The surface this binder covers on its target, a DUF4258 domain-containing protein from Propionibacteriaceae, spans an N-terminal strand, nearby helices and adjoining loops. Everything said here about binding, structures and outcomes alike, comes from computational prediction rather than measurement.

Target sequence: MKLKLTQAARKHRIGAARIAHVVSTSQPTVGVRPSGEPEYYWIGGDDRGLELEIVGVLVQTDGEPTMLIIHAMPTALRRK

Starting binder, a helical minibinder of 84 residues: MNAFSRQLKLSILEDAYKEIKNGKSLKEVVGEVFGIYSEEEFEAILKKYGLEDDAKAVLLKLAEEDFGEEFAEILKERFEEIEQ

The two are predicted to dock like this:
Amino acid sequence: MKLKLTQAARKHRIGAARIAHVVSTSQPTVGVRPSGEPEYYWIGGDDRGLELEIVGVLVQTDGEPTMLIIHAMPTALRRK
Amino acid sequence: MNAFSRQLKLSILEDAYKEIKNGKSLKEVVGEVFGIYSEEEFEAILKKYGLEDDAKAVLLKLAEEDFGEEFAEILKERFEEIEQ
Repeated sequence: MKLKLTQAARKHRIGAARIAHVVSTSQPTVGVRPSGEPEYYWIGGDDRGLELEIVGVLVQTDGEPTMLIIHAMPTALRRK
Repeated sequence: MNAFSRQLKLSILEDAYKEIKNGKSLKEVVGEVFGIYSEEEFEAILKKYGLEDDAKAVLLKLAEEDFGEEFAEILKERFEEIEQ
């Protein structure tokens, strides 16, 4: 599996390596996008001990599947 | 570090090194991979490690700080394979 970030995912300046840590060490919950594609949601600690909220969409290709990260930010910045 | 986590991080850093070899700036790659977007922070990192103009060395040092010495040794071998 490859991991790629959209520009939207870079908004809070969380690097791809930190996102990869959370994605590879945390259990996601799975939802469905309006377009019907599966959407993955993580809350977990990164390699620096900061808790992140991450959203990704699994994109199928002819090659290796890609987890496309569309949102990533520290959970402390969420508005309730 | 579990094997899936290691493989995913290696893939990201190998792709980053390939992008640098194809002309992408080290500053842009460090921002995208490590979240270091401040010009001041980036310059401080270069000064701290004495690694100006050495993209391979900078990536290896940042990876060592985030993921440890053993990970950085494996990554160095992967970078050397890319250079061949």

At the start, the binder's first helix lies against target Met1, Lys2, Leu3, Ala16, Ala20, His21 and Ser24. Its second helix hydrogen-bonds backbone to backbone with target Ala16 and Ala17, and its fourth reaches target Ala17, Asp47 and Arg48. Each mutant carries replacements in the binder and is compared with the parent, the best design up to that point.

Is D15V/F67G a better binder, a worse binder, or equivalent?

Prediction: A far worse binder. In the parent, binder Asp15 forms a salt bridge with target Lys2, and binder Phe67 rests against target Ala17 and Asp47. Valine has no charge and glycine no side chain, and neither keeps a steady contact. The bridge from binder Asp66 to target Arg48 also goes. Either replacement could be responsible.

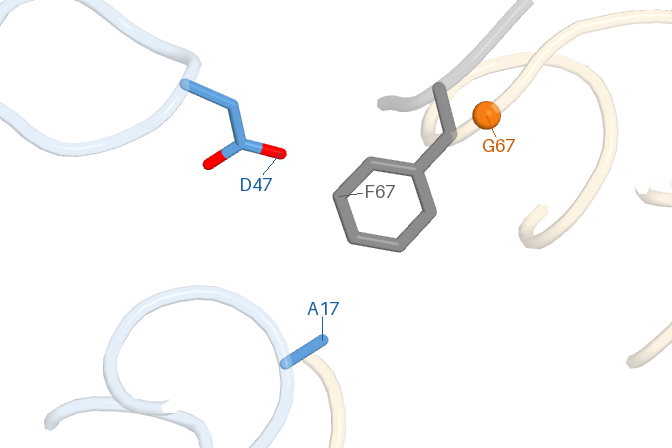
F67G near target Ala17 and Asp47, with the old side chain in gray, the new in orange and the target's residues in blue. These views use one predicted model apiece and draw its polar contacts as dashes; a bond that most other predictions lack is treated as absent in the text.

Does S5E/I12T/D15E/D66E lose or gain affinity relative to the parent?

Prediction: It gains affinity and becomes the parent. Binder Ser5 hydrogen-bonds to target Ser24, whereas the longer Glu5 hydrogen-bonds to His21 and lies against both, despite the like charge of target Asp47 nearby. Binder Thr12 only grazes target Ala16, on which Ile12 rested. Binder Glu15 and Glu66 preserve the bridges to target Lys2 and Arg48, and binder Lys9 moves from target His21 to Ala20 and a bridge with Asp47. The added polar contacts may help, but no one replacement can take the credit.

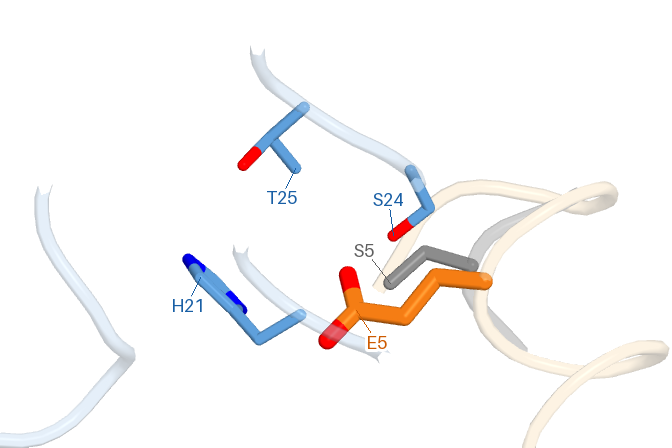
S5E beside target His21, Ser24 and Thr25.

Does L8R/F34L reduce the binder's affinity for the target?

Prediction: Yes, sharply, and no reliable bound structure emerges. Binder Leu8, on the first helix, sits among target Met1, Leu3, Ala20 and Val23, while binder Phe34, on the second, only brushes target Gly15 and Arg48. Putting charged arginine into that nonpolar patch is the likelier cause, though this pair cannot prove it.

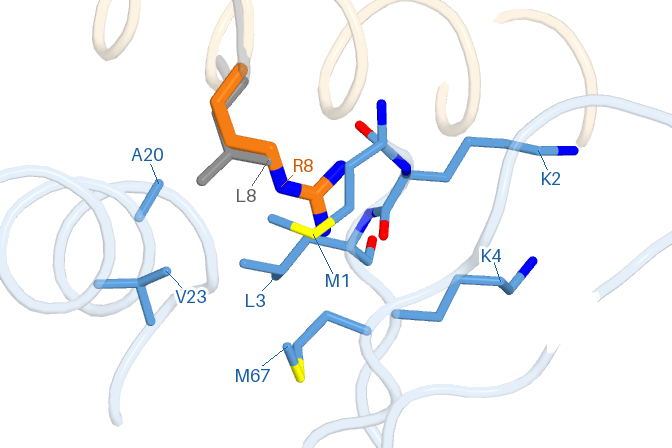
L8R laid onto the parent's pose, near target Met1, Leu3, Ala20 and Val23.

Where does L8K stand relative to the parent in binding the target?

Prediction: Far behind, with no dependable placement on the target. This time binder Leu8 changes alone. Its nonpolar partners, target Met1, Leu3, Ala20 and Val23, probably cannot compensate a lysine for the water it must shed, an explanation that suits arginine too.

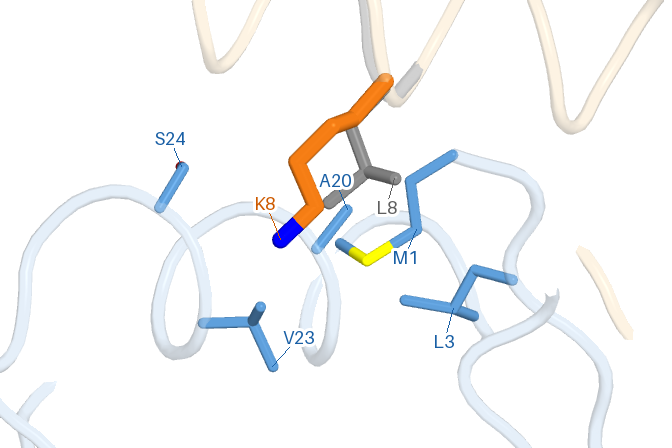
L8K laid onto the parent's pose, among target Met1, Leu3, Ala20 and Val23.

True or false: N2L would outperform the parent in binding the target.

Prediction: False, it would underperform. Binder Asn2, in the loop before the first helix, makes only glancing contact with target Ser24 and Thr25, as does leucine. A polar side chain may suit this polar edge better, but the contacts show no clear cause.

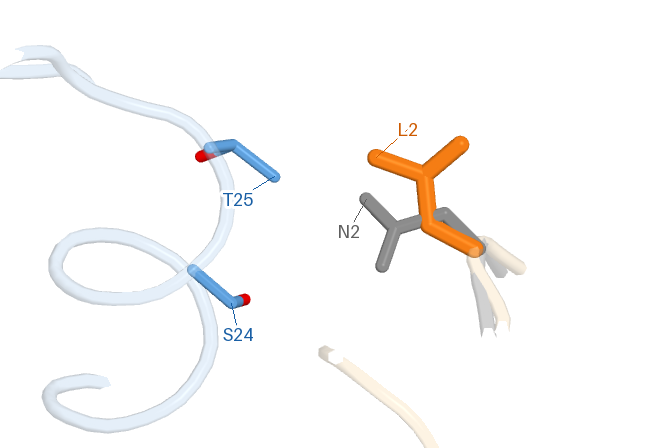
N2L next to target Ser24 and Thr25.

Is F4M/E5L/K9R/E32M a gain, a loss, or a wash?

Prediction: A large loss, leaving the binding mode unresolved. In the parent, binder Phe4 lies on target Met1 and Ser24, binder Glu5 hydrogen-bonds to target His21, and binder Lys9 and Glu32 bridge to target Asp47 and Arg10, respectively. Leucine and methionine cannot reproduce the glutamates' polar bonds, which may matter, but the four effects cannot be separated.

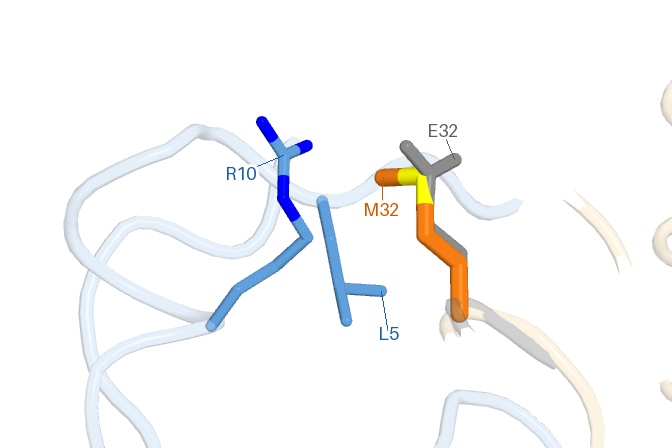
E32M laid onto the parent's pose, near target Leu5 and Arg10.

How does E5Y/E15D/E32V/G35S rate: better, worse, or equivalent?

Prediction: Far worse, with no trustworthy model of the complex. Binder position 5 takes a bulky ring beside target His21, and position 32 loses the charge that pairs with target Arg10. Binder Gly35, in a loop skimming target Arg13 and Gly15, gains a side chain. E15D seems the least suspect, since aspartate there bridges to target Lys2 in the starting design.

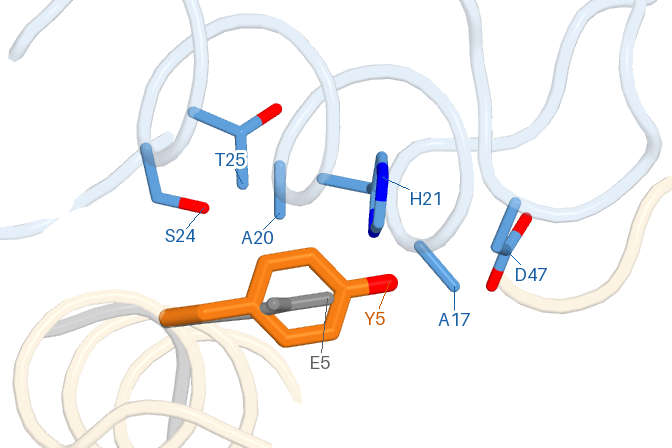
E5Y laid onto the parent's pose, near target His21, Ser24 and Thr25.

Does F34L by itself lose or gain affinity?

Prediction: It loses affinity, though less than when paired with L8R. Binder Leu34 brushes target Gly15 and Arg48 just as Phe34 does, so the contacts leave the loss unexplained. The larger ring may support the neighboring binder Glu32 and Val33, whose backbone bonds to the target.

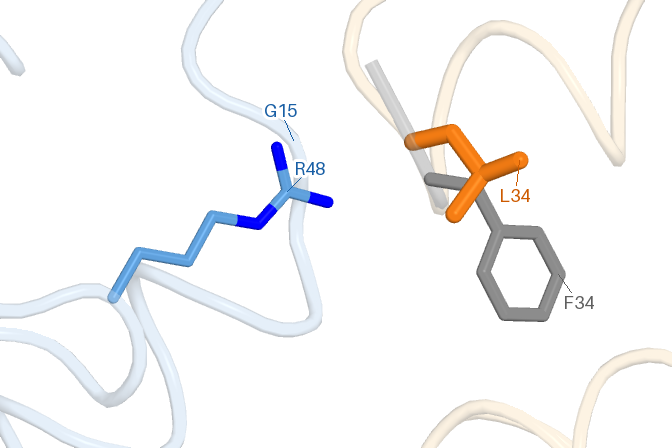
F34L near target Gly15 and Arg48.

Does E32A/G35R weaken binding?

Prediction: Yes, greatly, and the binder finds no convincing position. Alanine cannot keep binder Glu32's salt bridge to target Arg10, and replacing binder Gly35 with arginine puts a large positive group near target Arg13. Both plausibly suit this basic patch poorly, although neither is tested alone.

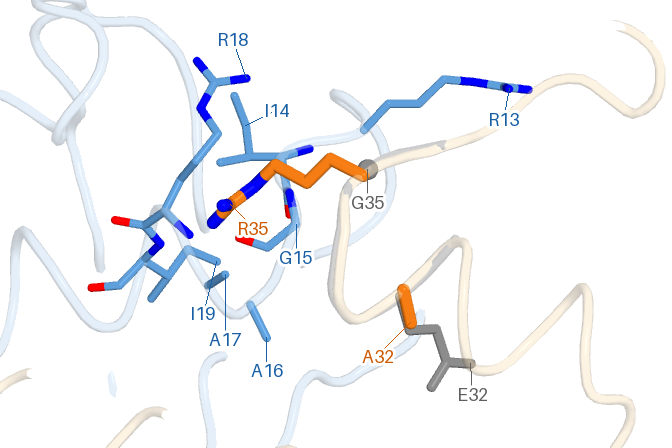
E32A/G35R laid onto the parent's pose, near target Arg13, Gly15, Ala16 and Ala17.

Where does E80D stand against the parent?

Prediction: Ahead, and it becomes the parent. Binder position 80, in the fifth helix, has no steady target contact with either acid. Elsewhere, binder Leu8 and Ser11 now lie against target Lys2, and Ser11 hydrogen-bonds to target Glu64. These contacts could account for the gain, but how the shorter side chain brings them about is unclear.

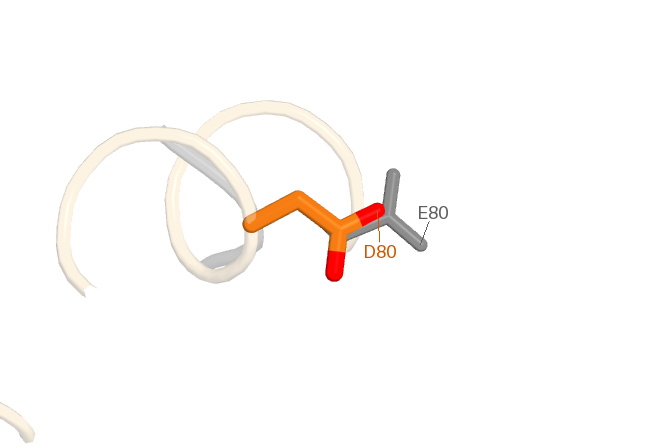
E80D, with no target residue close enough to draw.

True or false: L26I would bind the target better than the parent does.

Prediction: False, it would bind worse. Neither side chain at this site in the binder's second helix holds a target contact, yet the hydrogen bond from binder Ser11 to target Glu64 disappears. Isoleucine branches closer to the backbone and might subtly alter the binder's own packing.

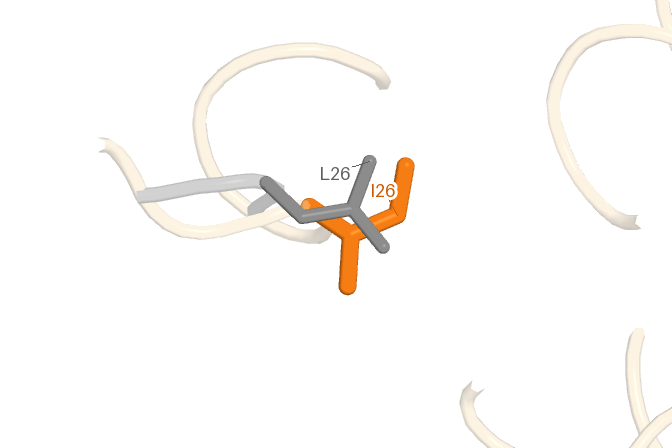
L26I, with no target residue in drawing range.

Gain, loss, or wash for E15K?

Prediction: A large loss. Binder Glu15 lies against target Lys2, whereas Lys15 leaves it and only skims Leu3. Binder Lys9 also gives up target Ala20 and Asp47 for His21. Repulsion from target Lys2 and the nearby Lys4 is a reasonable inference, since both acids tried here can pair with Lys2.

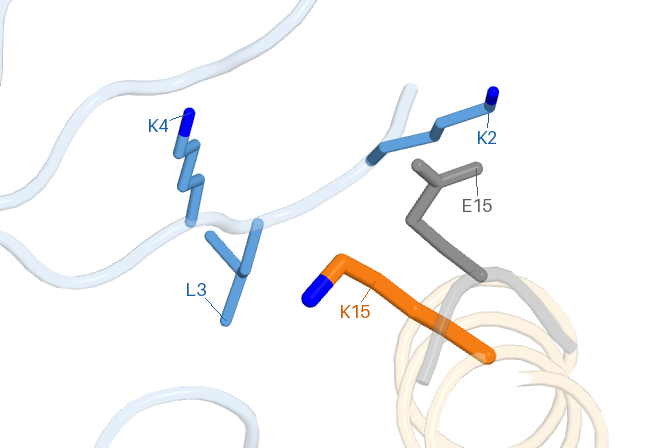
E15K beside target Lys2, Leu3 and Lys4.

Does L26I/D53Y make a better, worse, or equivalent binder?

Prediction: A worse one. Neither binder position 26 nor loop position 53 contacts the target steadily, before or after. Still, binder Leu8 loses target Lys2 and Val23, and binder Ser11 no longer rests on Lys2. L26I alone is also predicted to be worse, so the tyrosine need not be at fault.

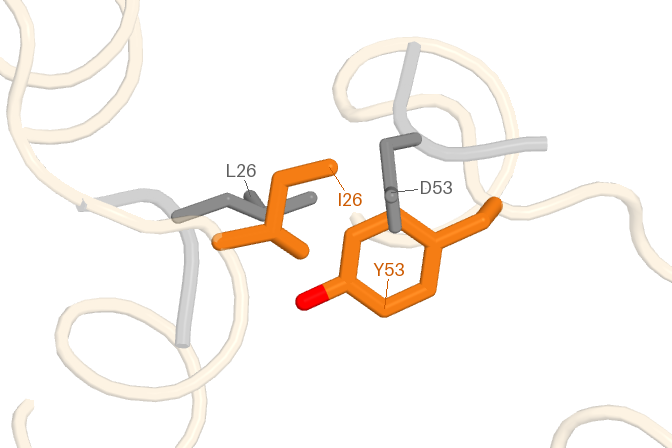
L26I/D53Y, with no target residue near enough to show.

Does G50N/E65K lose or gain affinity relative to the parent?

Prediction: It gains affinity and takes over as parent. Binder position 50 is in a loop and position 65 in the fourth helix, and neither has a steady target contact in either design. The only interface change is the loss of binder Lys9's bridge to target Asp47, so the contacts do not explain the gain. That bridge appears dispensable.

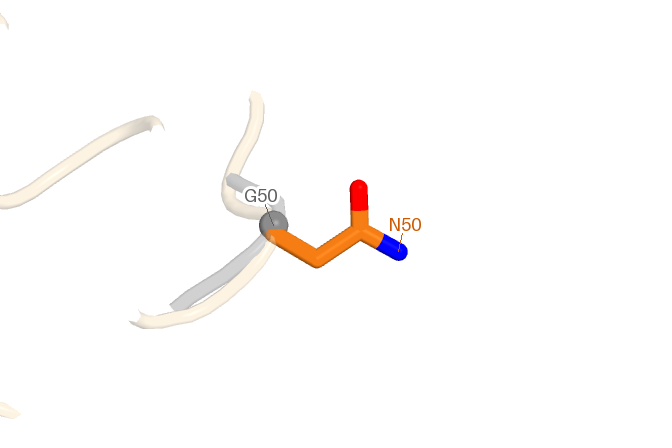
G50N, with no target residue close enough to appear.

Does E5R reduce affinity for the target?

Prediction: Yes, by a wide margin. Binder Glu5 hydrogen-bonds to target His21 and lies against His21 and Ser24, while Arg5 has just a backbone hydrogen bond with Ser24. Binder Leu8 and Ser11 lose target Lys2, and Ser11 loses target Glu64, despite new contacts along target Ala16, Ala17 and His21. Arginine probably makes a poorer partner for the histidine and shifts the first helix.

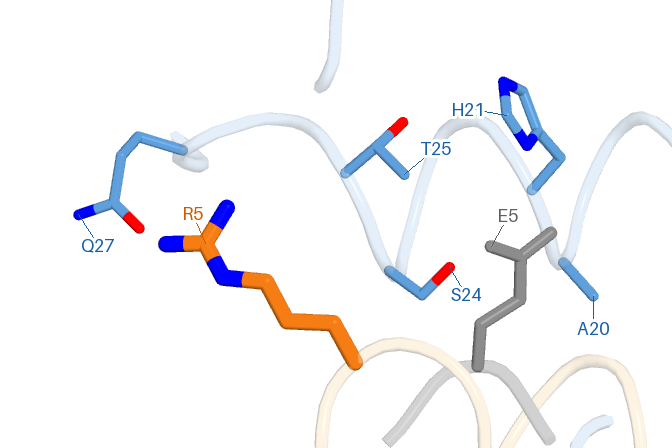
E5R near target Ala20, His21, Ser24 and Thr25.

Where does E64K/F79L stand relative to the parent?

Prediction: Far behind. Binder Glu64 and Phe79, in the fourth and fifth helices, have no steady target contacts, nor do their replacements, and the interface offers no explanation. The charge reversal or the smaller nonpolar side chain might disturb the binder's own fold.

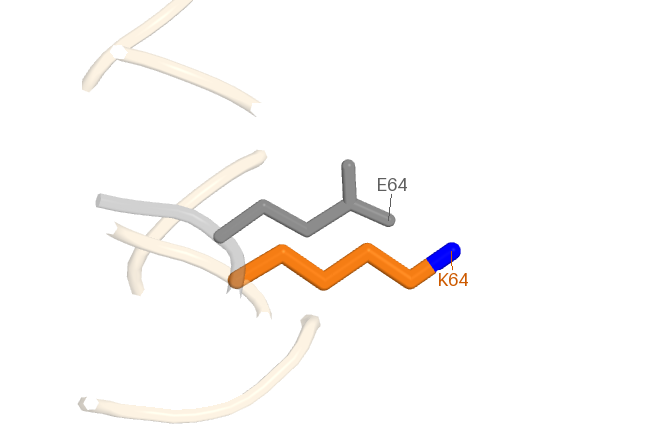
E64K in the binder, with no target residue near enough to draw.

True or false: E15Y/E28G would outperform the parent.

Prediction: False, it would fall far short, without a credible bound arrangement. Tyrosine removes binder Glu15's negative charge beside target Lys2. Glycine removes binder Glu28's salt bridge to target Arg10 and may loosen the second helix. Either could contribute.

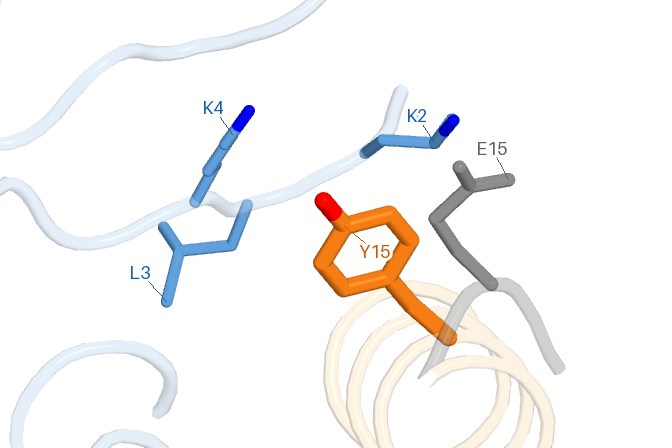
E15Y near target Lys2, Leu3 and Lys4.

Is F4Y/E5R/L8M/E19N a gain, a loss, or a wash?

Prediction: A large loss, with the binder's placement uncertain. All four replacements lie on the first helix. They add a hydroxyl to binder Phe4 near target Met1, put flexible methionine in binder Leu8's nonpolar patch, remove binder Glu19's bridge to target Lys4, and repeat E5R. Since E5R alone is predicted to be very harmful, little can be concluded about the other three.

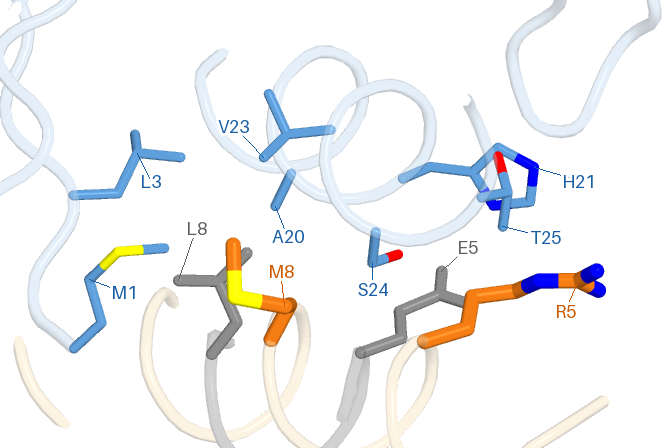
L8M and E5R near target Met1, Leu3, Ala20, His21, Val23 and Ser24.

Is L26I/I74L better, worse, or equivalent?

Prediction: About equivalent, so the parent stays. Binder positions 26 and 74, in the second and fifth helices, make no steady target contact before or after. I74L might offset the earlier cost of L26I, but the parent has also changed since then.

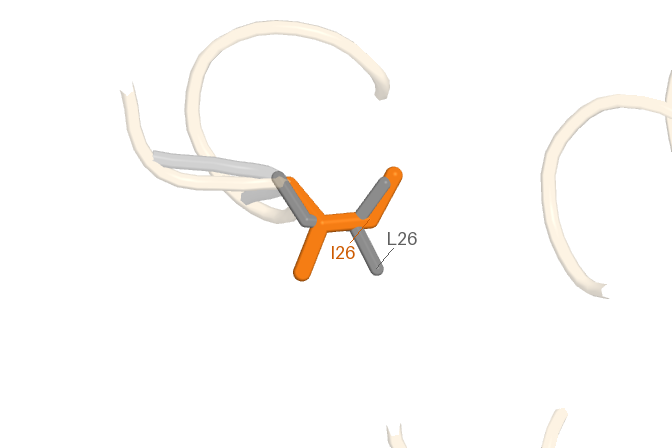
L26I, with no target residue close enough to show.

The best design overall carries S5E/I12T/D15E/G50N/E65K/D66E/E80D. It is predicted to bind far better than the starting design, with a confidently modelled interface.

Final sequence: MNAFERQLKLSTLEEAYKEIKNGKSLKEVVGEVFGIYSEEEFEAILKKYNLEDDAKAVLLKLAEKEFGEEFAEILKERFDEIEQ

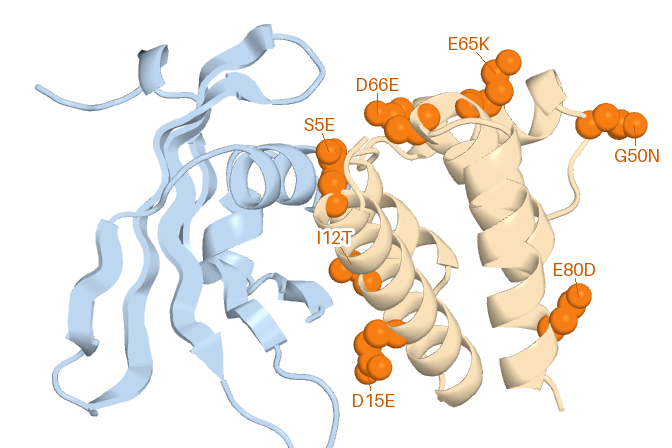
The whole final complex, with the target in pale blue, the binder in pale orange and the side chains that differ from the start as orange spheres.

For this target, the predictions favor a nonpolar center bordered by acidic side chains. The best-supported choices are leucine at binder position 8, against target Met1, Leu3, Ala20 and Val23, glutamate at position 5 for target His21, and an acid at position 15 beside target Lys2. A single replacement with a positive residue at any of these three is predicted to be very costly.

Other features are supported by the modelled contacts or by combined replacements. Binder Glu19 pairs with target Lys4, Glu28 and Glu32 with target Arg10, and Glu66 with target Arg48. The aromatic binder residues Phe4, Tyr37 and Phe67 rest on target Met1, Arg13 and Ala17, respectively. Binder Ser11 and Thr12 hydrogen-bond to target Glu64 and the Leu3 backbone, and the backbone of binder Glu32 and Val33 anchors to target Ala16 and Ala17.

The predictions also favor keeping binder Asn2, Leu26 and Phe34, and show that replacements away from the interface can help or hurt. Above all, they argue against putting charge in the nonpolar patch or stripping away the acids that face the target's lysines and arginines.